Fitting a nanobody to a phage tail protein

A binder for this site has to cope with mixed chemistry. The target, a phage tail protein from Bacillaceae (possibly just one domain of it), presents helices and loops where greasy side chains lie beside polar and charged ones. Covering the greasy parts is generally favorable, but any polar group buried along with them gives up its water and needs a new partner.

The target sequence is: MSKLRETILNIKDIKIEKVFVPEWNVEVEVRGLSGAARNRILSKAIDNKGNINFDAMYPDLIVASLFDPELNEPIFKPEVRDAINAKSGKALERISRVAMKLSGLDDGQIDEKVKN

The starting binder is a 116-residue nanobody: QVQLVESGGGLVQPGGRLRLSCAASGFTGRIALYQWYRQSPGTERELVAAIFTKDSNTDYGDSVKGRFTISRDNAKTTVYLEMNSLKPEDTATYYCSAFHSKQLYWGRGTQVTVSS

A model of the two together, with the target as the first chain:
Amino acid sequence: MSKLRETILNIKDIKIEKVFVPEWNVEVEVRGLSGAARNRILSKAIDNKGNINFDAMYPDLIVASLFDPELNEPIFKPEVRDAINAKSGKALERISRVAMKLSGLDDGQIDEKVKN
Amino acid sequence: QVQLVESGGGLVQPGGRLRLSCAASGFTGRIALYQWYRQSPGTERELVAAIFTKDSNTDYGDSVKGRFTISRDNAKTTVYLEMNSLKPEDTATYYCSAFHSKQLYWGRGTQVTVSS
């Protein structure tokens, strides 16, 4: 069992896409989220009227999904989410759209990236 | 016209079971995520169960794990919540929600009452 546990934990079963972010002049790795992480982030972003507050959702999504491809580790830690929210809205939306697609949160009608 | 219609609620004794249904209609494209939420008077809305349609991954609130099961009809846009070993604490209005095209849609709810 521990050998199988090690095998499963080391398997890369998440979807990954490299994204160039012109506003930051860097390339980042965007990774799809687990089912639990998807639910936690979405549920936290729902306001009391049942609508999604994307200003609350996008920073959490970015912190959870952005990885350094060379170091193979998260680029941001959760405590910097407010600083992320101060960055270019265009960059945040671009990254978040990819993260949502890789996490299965797209509706399938948004074709492949028509524009990035 | 998009619509979510819940059914299957009712009155049941502790230890009983119910099956809720949520019929989705009028959506164009894939609904990315179905969720069941519940709410009792004077409490905050609580996530009960979720199913992602792209990979069929499921998730559950801690209070219902092992007792409730979310599923989908493969050929239709109907989502189910099988509720077993019901407790008085499960008494609530149950709402179906759908995440589609970056919007969250809600049904009107169905009442579940577990009477002791």

Residues are numbered sequentially along each chain, not by an antibody scheme, and CDR1, CDR2 and CDR3 are the nanobody's variable loops. None of these binders was made or tested, so every structure and effect on binding is a prediction. Each design is built on and compared with the best one so far, called the working design.

What happens when the binder's CDR3 takes the mutation Phe99 to Met? The change is predicted to destabilize the complex, and the phenylalanine stays. Its ring sits against a hydrophobic patch formed by the target's Leu42, Ile52, Met100 and Leu105, while the methionine design cannot be placed with confidence. A flexible chain may be a poor substitute for a broad, rigid ring here.

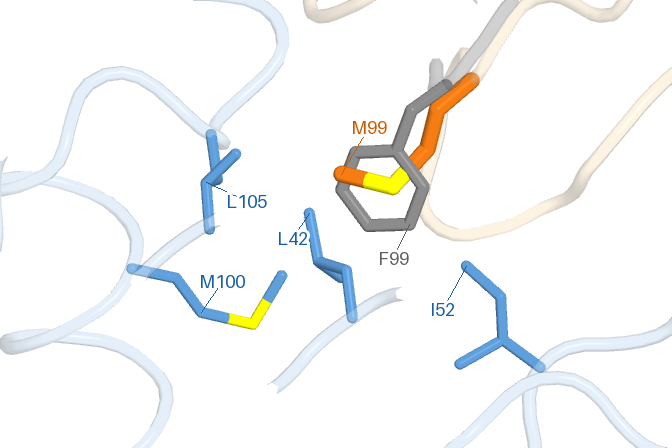
Phe99 to Met beside Leu42, Ile52, Met100 and Leu105, with the old side chain in gray, the new one in orange and target residues in blue. Dashes in these pictures mark polar contacts in a single prediction; the text follows the consensus of the predictions, so the two can differ.

How does Leu104 to Ile, also in CDR3, compare? Predicted stability is essentially unchanged, and the working design keeps leucine. Both side chains rest against the target's Ile46 and Ile52, which suggests that this spot accepts either branching pattern in a hydrocarbon of this size.

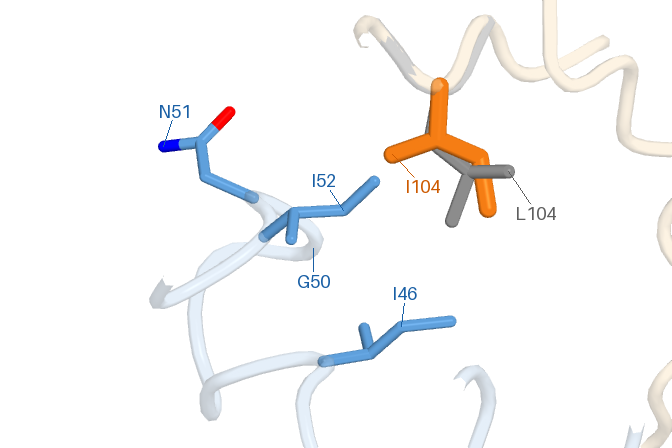
Leu104 to Ile, with the target's Ile46, Gly50, Asn51 and Ile52.

What does Asp55 to Ser do in the binder's CDR2? It is predicted to destabilize the complex severely and is dropped. The aspartate forms a salt bridge with the target's Arg38, and with serine no reliable binding arrangement emerges. Serine is shorter and neutral, so the lost charge pairing is the likely cause.

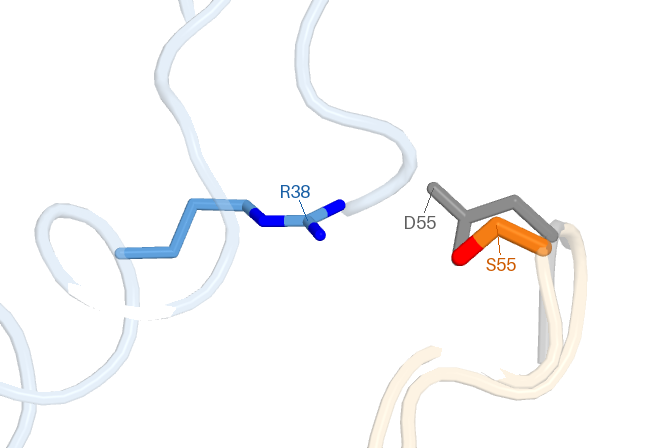
Asp55 to Ser, shown with the target's Arg38.

What comes of pairing Thr28 to Ala in CDR1 with Ser101 to Phe in CDR3? Together they are predicted to destabilize the complex, and neither is kept. Thr28 only grazes the target's Gln109, and alanine has no lasting contact. Ser101 hydrogen-bonds to the target's Asp107, whereas phenylalanine can only lean against it. The binder also loses Arg30's backbone hydrogen bond with Asp107 and Leu47's contact with the target's Asn39. A greasy ring seems a poor partner for a carboxylate, though its effect is not isolated.

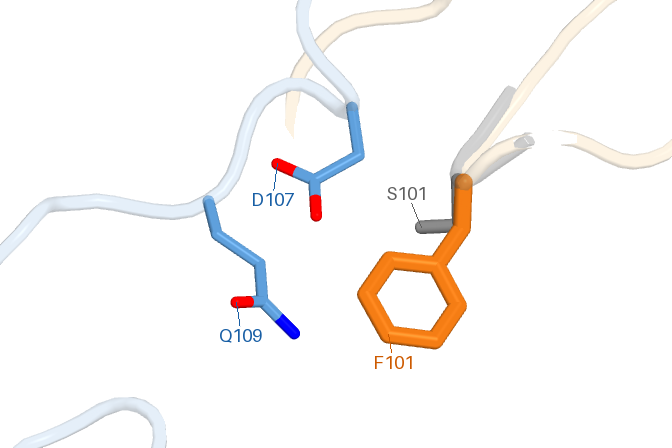
Ser101 to Phe near the target's Asp107 and Gln109.

And if the binder gets Thr28 to His along with Lys54 to Trp in CDR2? The complex is predicted to be destabilized, so both are set aside. Histidine finds no steady partner. Tryptophan removes a positive charge from near the target's Lys15 and lies against its Gly104, which sounds helpful, but the binder's Arg30 loses its hydrogen bond to the backbone of the target's Asp106. That loss may outweigh any relief from repulsion.

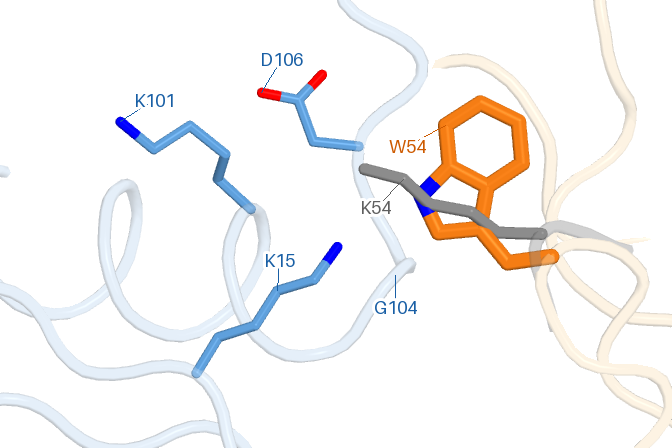
Lys54 to Trp among the target's Lys15, Lys101, Gly104 and Asp106.

How does CDR1 respond to Ala32 to Ser plus Gln35 to Tyr? This design is predicted to destabilize the complex and goes no further. Serine keeps alanine's contact with the target's Leu105, but brings a hydroxyl to a hydrophobic neighbor. Tyrosine trades glutamine's hydrogen bond to the target's Asn39 for one to the backbone of Ser43, and the binder's Leu47 loses touch with Asn39. Either mutation could be responsible.

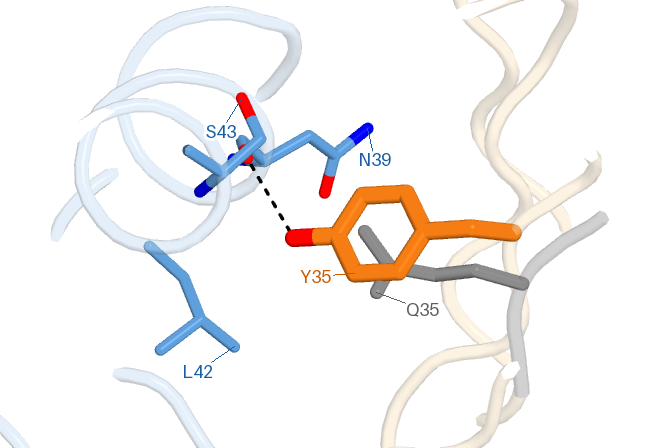
Gln35 to Tyr, with the target's Asn39, Leu42 and Ser43.

What is the effect of Asn57 to Trp in CDR2? The mutation is predicted to stabilize the complex and joins the working design. Asparagine barely reaches the target's Gly35 and Arg38, while tryptophan lies against Gly35 and Ala36. Such small residues leave the helix surface exposed, and a large flat ring probably covers it well. The gain comes even though the binder's Leu47 loses its contact with Asn39.

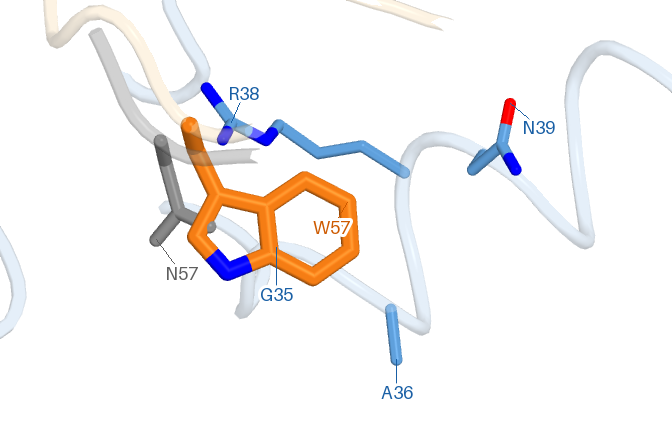
Asn57 to Trp alongside the target's Gly35, Ala36, Arg38 and Asn39.

Where do Ala50 to Ser and Asp59 to His, both in CDR2, lead? The pair is predicted to stabilize the complex, and both are carried forward. Alanine only brushes the target's Asn39, but serine hydrogen-bonds to it. Histidine gives up aspartate's hydrogen bond to that same residue and packs against it instead. The binder's Trp57 now reaches Asn39 too, and its Lys102 is modelled against the target's Met100. Enclosing the asparagine while supplying a polar partner plausibly explains the gain, though neither mutation can be credited alone.

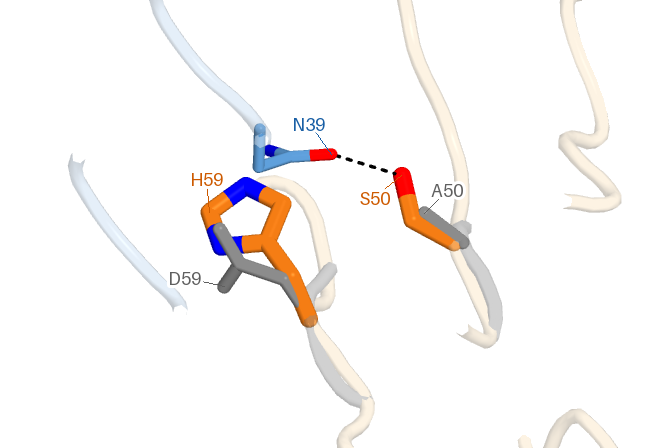
Asp59 to His and Ala50 to Ser around the target's Asn39.

What about Gly29 to Ser with Arg30 to Lys in CDR1? These are predicted to destabilize the complex and are not adopted. Position 29 only skims the target either way. Arg30, however, makes a salt bridge with the target's Asp106, hydrogen-bonds to the backbones of Gly104, Asp106 and Asp107, and packs against Asp107. Lysine hardly touches this loop. There is some compensation, as the binder's Lys54 turns from the target's Lys15 to pair with Asp106 and its Ser101 gains a backbone hydrogen bond to Asp107, but its Tyr37 loses contact with the target's Ile46. Positive charge alone seems not to replace arginine's broad hydrogen-bonding tip.

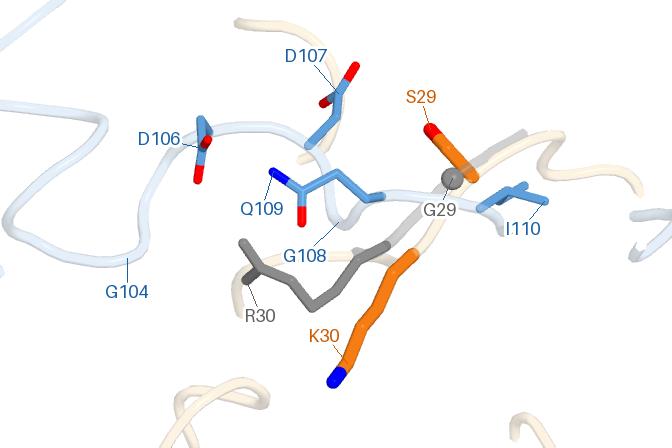
Arg30 to Lys and Gly29 to Ser beside the target's Gly104, Asp106, Asp107 and Gly108.

What follows from Ser50 to Asp together with Phe52 to Lys in CDR2? A large destabilization of the complex is predicted, and the working design stands. Ser50 hydrogen-bonds to the target's Asn39 and Phe52 packs against Arg38, Asn39 and Leu105, but the mutant has no dependable pose. Burying new charges is probably costly, especially with lysine near the positive Arg38.

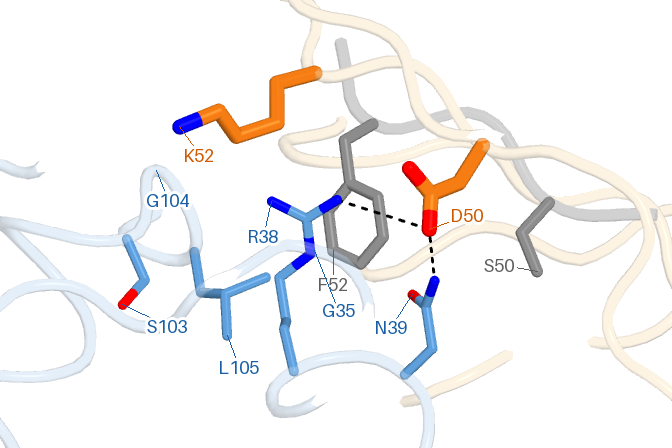
Phe52 to Lys and Ser50 to Asp near the target's Arg38, Asn39 and Leu105.

Back in CDR3, how does Phe99 to Ile fare? It is predicted to destabilize the complex strongly, so Phe99 remains. Isoleucine keeps the contact with the target's Leu42 but misses Ile52, Met100 and Leu105. The binder's Phe52 picks up Leu42, while its Gln35 and Tyr37 lose their contacts with the target's Asn39 and Ile46, respectively. Taken with the methionine result, this suggests that the patch needs the ring's shape as well as its hydrophobicity.

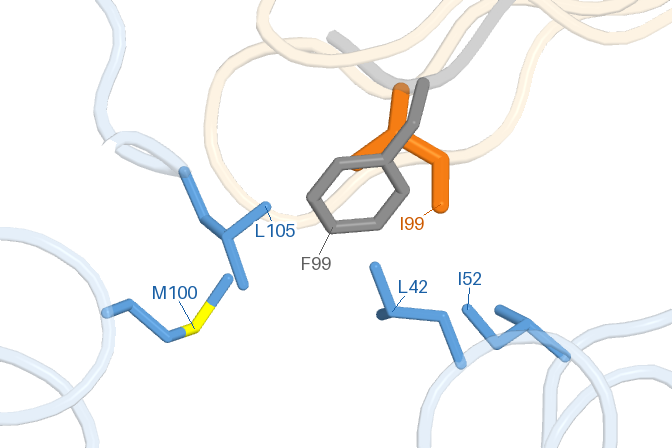
Phe99 to Ile, with the target's Leu42, Ile52, Met100 and Leu105.

What do Leu33 to Ala in CDR1 and Phe52 to Tyr in CDR2 do together? They are predicted to stabilize the complex, and the working design takes both. Tyrosine preserves the ring's packing against the target's Arg38, Asn39 and Leu105 and adds a hydrogen bond to Asn39. Alanine gives up leucine's contact with the target's Leu42, and the binder's Gln35 loses hydrogen bonds to Asn39 and Ser43. The new hydroxyl is an appealing explanation, but the smaller residue at 33 may also help the loops settle.

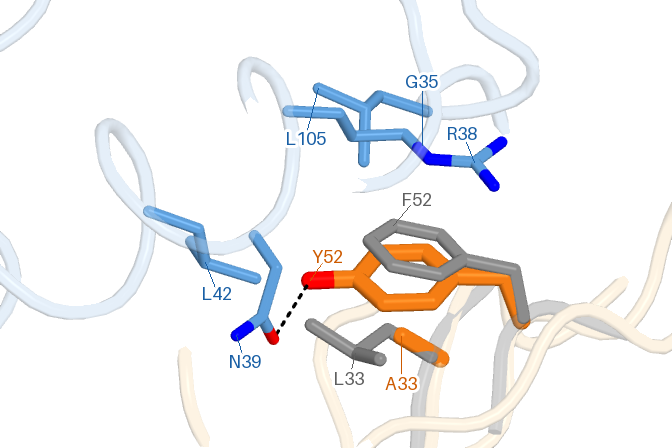
Phe52 to Tyr and Leu33 to Ala near the target's Arg38, Asn39, Leu42 and Leu105.

How does the binder do with Tyr52 to Trp and Trp57 to Asn? The combination is predicted to destabilize the complex sharply and is discarded. Tryptophan at 52 retains tyrosine's contacts, including the hydrogen bond, and also reaches the target's Leu42. Asparagine at 57 abandons the packing on Gly35, Ala36 and Asn39 and merely grazes the helix. Undoing that earlier gain probably contributes, though the contacts do not show whether the bulkier ring at 52 also hurts.

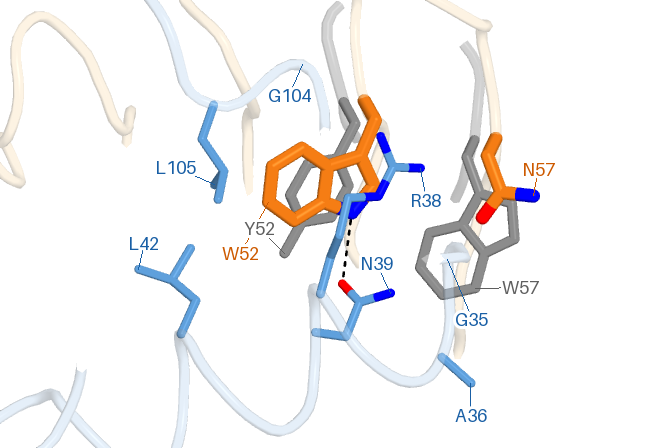
Tyr52 to Trp and Trp57 to Asn beside the target's Gly35, Ala36, Arg38, Asn39 and Leu42.

What if the binder's Arg30 to Tyr is combined with Ser101 to Asn? The prediction is a destabilized complex, and neither mutation stays. Tyrosine lies along the target's Gly104, Asp106 and Asp107 and keeps the hydrogen bond to the Gly104 backbone, but lacks arginine's salt bridge and other backbone bonds. Asparagine loses serine's hydrogen bond to Asp107 and finds no replacement. Packing alone appears insufficient for this acidic loop.

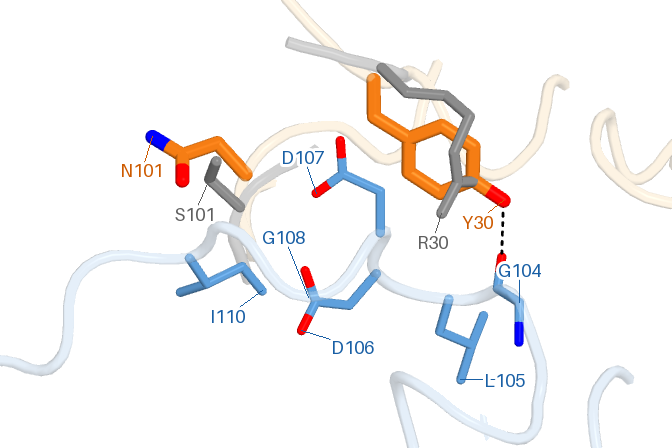
Arg30 to Tyr and Ser101 to Asn by the target's Gly104, Asp106 and Asp107.

What does Tyr52 to Ser do on its own? The complex is predicted to be greatly destabilized, and tyrosine is retained. Without the ring against the target's Arg38, Asn39 and Leu105, the binder has no convincing pose. Serine has a hydroxyl too, but is presumably too short to fill the space or reach Asn39 as tyrosine does.

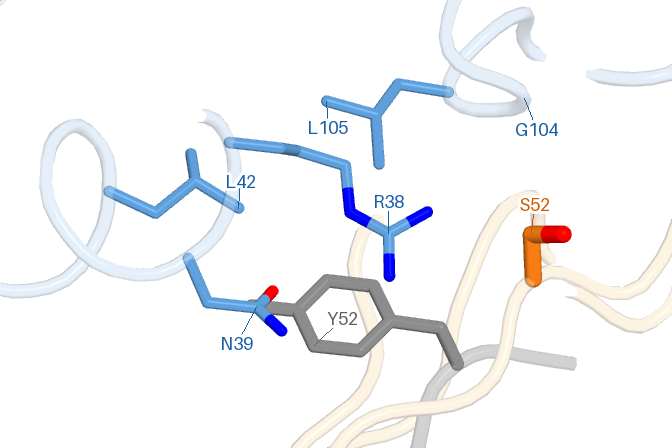
Tyr52 to Ser, with the target's Arg38, Asn39, Leu42 and Leu105.

How do Arg30 to Pro in CDR1 and Lys102 to Met in CDR3 play out? They are predicted to destabilize the complex and are left behind. Of arginine's interactions, proline keeps only the packing against the target's Asp107. Methionine rests on the target's Phe54 and Met100 as lysine does, but cannot form lysine's salt bridge with Glu93. The binder's Lys54 moves away from the target's Lys15, yet the lost polar interactions probably matter more, in unknown proportions.

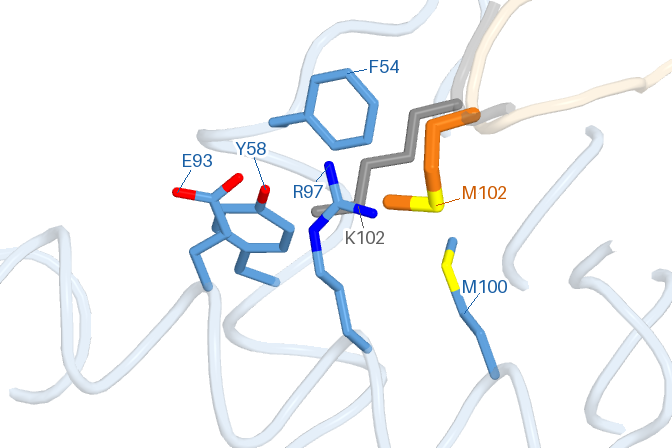
Lys102 to Met among the target's Phe54, Tyr58, Glu93, Arg97 and Met100.

What is the result of Leu104 to His in CDR3? It is predicted to destabilize the complex heavily, so leucine stays. The packing against the target's Ile46 and Ile52 gives way to an uncertain pose. Since isoleucine is tolerated here, histidine's polar, flat ring is the likely problem.

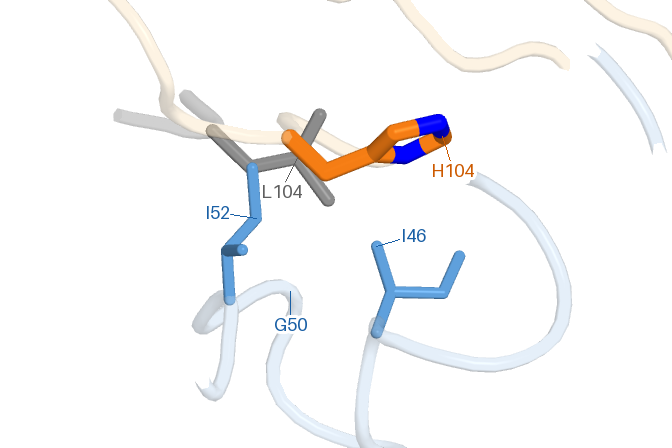
Leu104 to His near the target's Ile46, Gly50 and Ile52.

The best design overall carries Leu33 to Ala, Ala50 to Ser, Phe52 to Tyr, Asn57 to Trp and Asp59 to His. It is predicted to form a much more stable complex than the starting nanobody, with a confidently modelled interface.

Its sequence is: QVQLVESGGGLVQPGGRLRLSCAASGFTGRIAAYQWYRQSPGTERELVASIYTKDSWTHYGDSVKGRFTISRDNAKTTVYLEMNSLKPEDTATYYCSAFHSKQLYWGRGTQVTVSS

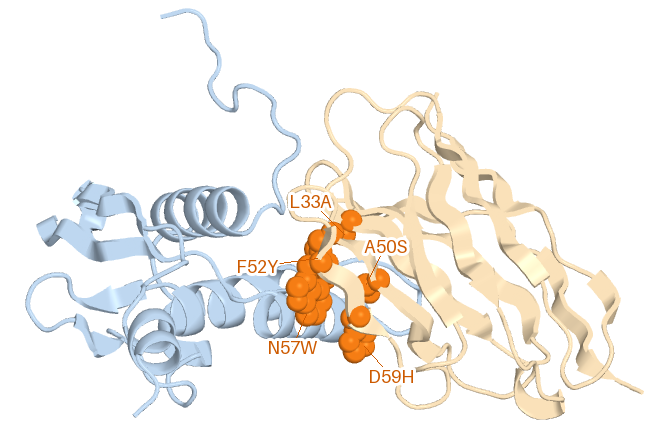
The whole final complex, with the target in pale blue, the binder in pale orange and side chains that differ from the start as orange spheres.

So what does this target want? On its hydrophobic surface, the predictions favor phenylalanine at binder position 99, spanning the target's Leu42, Ile52, Met100 and Leu105, and leucine or isoleucine at 104, against Ile46 and Ile52. Along the helix bearing Asn39, they favor the binder's Trp57 over Gly35 and Ala36, with Ser50 and Tyr52 supplying hydrogen bonds and His59 packing alongside. Those last three, like Ala33, are supported as parts of paired mutations.

The favored designs also match the target's charges: the binder's Asp55 pairs with Arg38, Arg30 with Asp106 and the surrounding backbone, and Lys102 with Glu93, while Ser101 hydrogen-bonds to Asp107. The case for Asp55 is the most direct, since it was changed alone. The predictions argue against giving up the rings at binder positions 52, 57 and 99, placing a polar ring at 104, adding charges at 50 and 52 together, or trading salt bridges and hydrogen bonds to the target's charged residues for packing alone.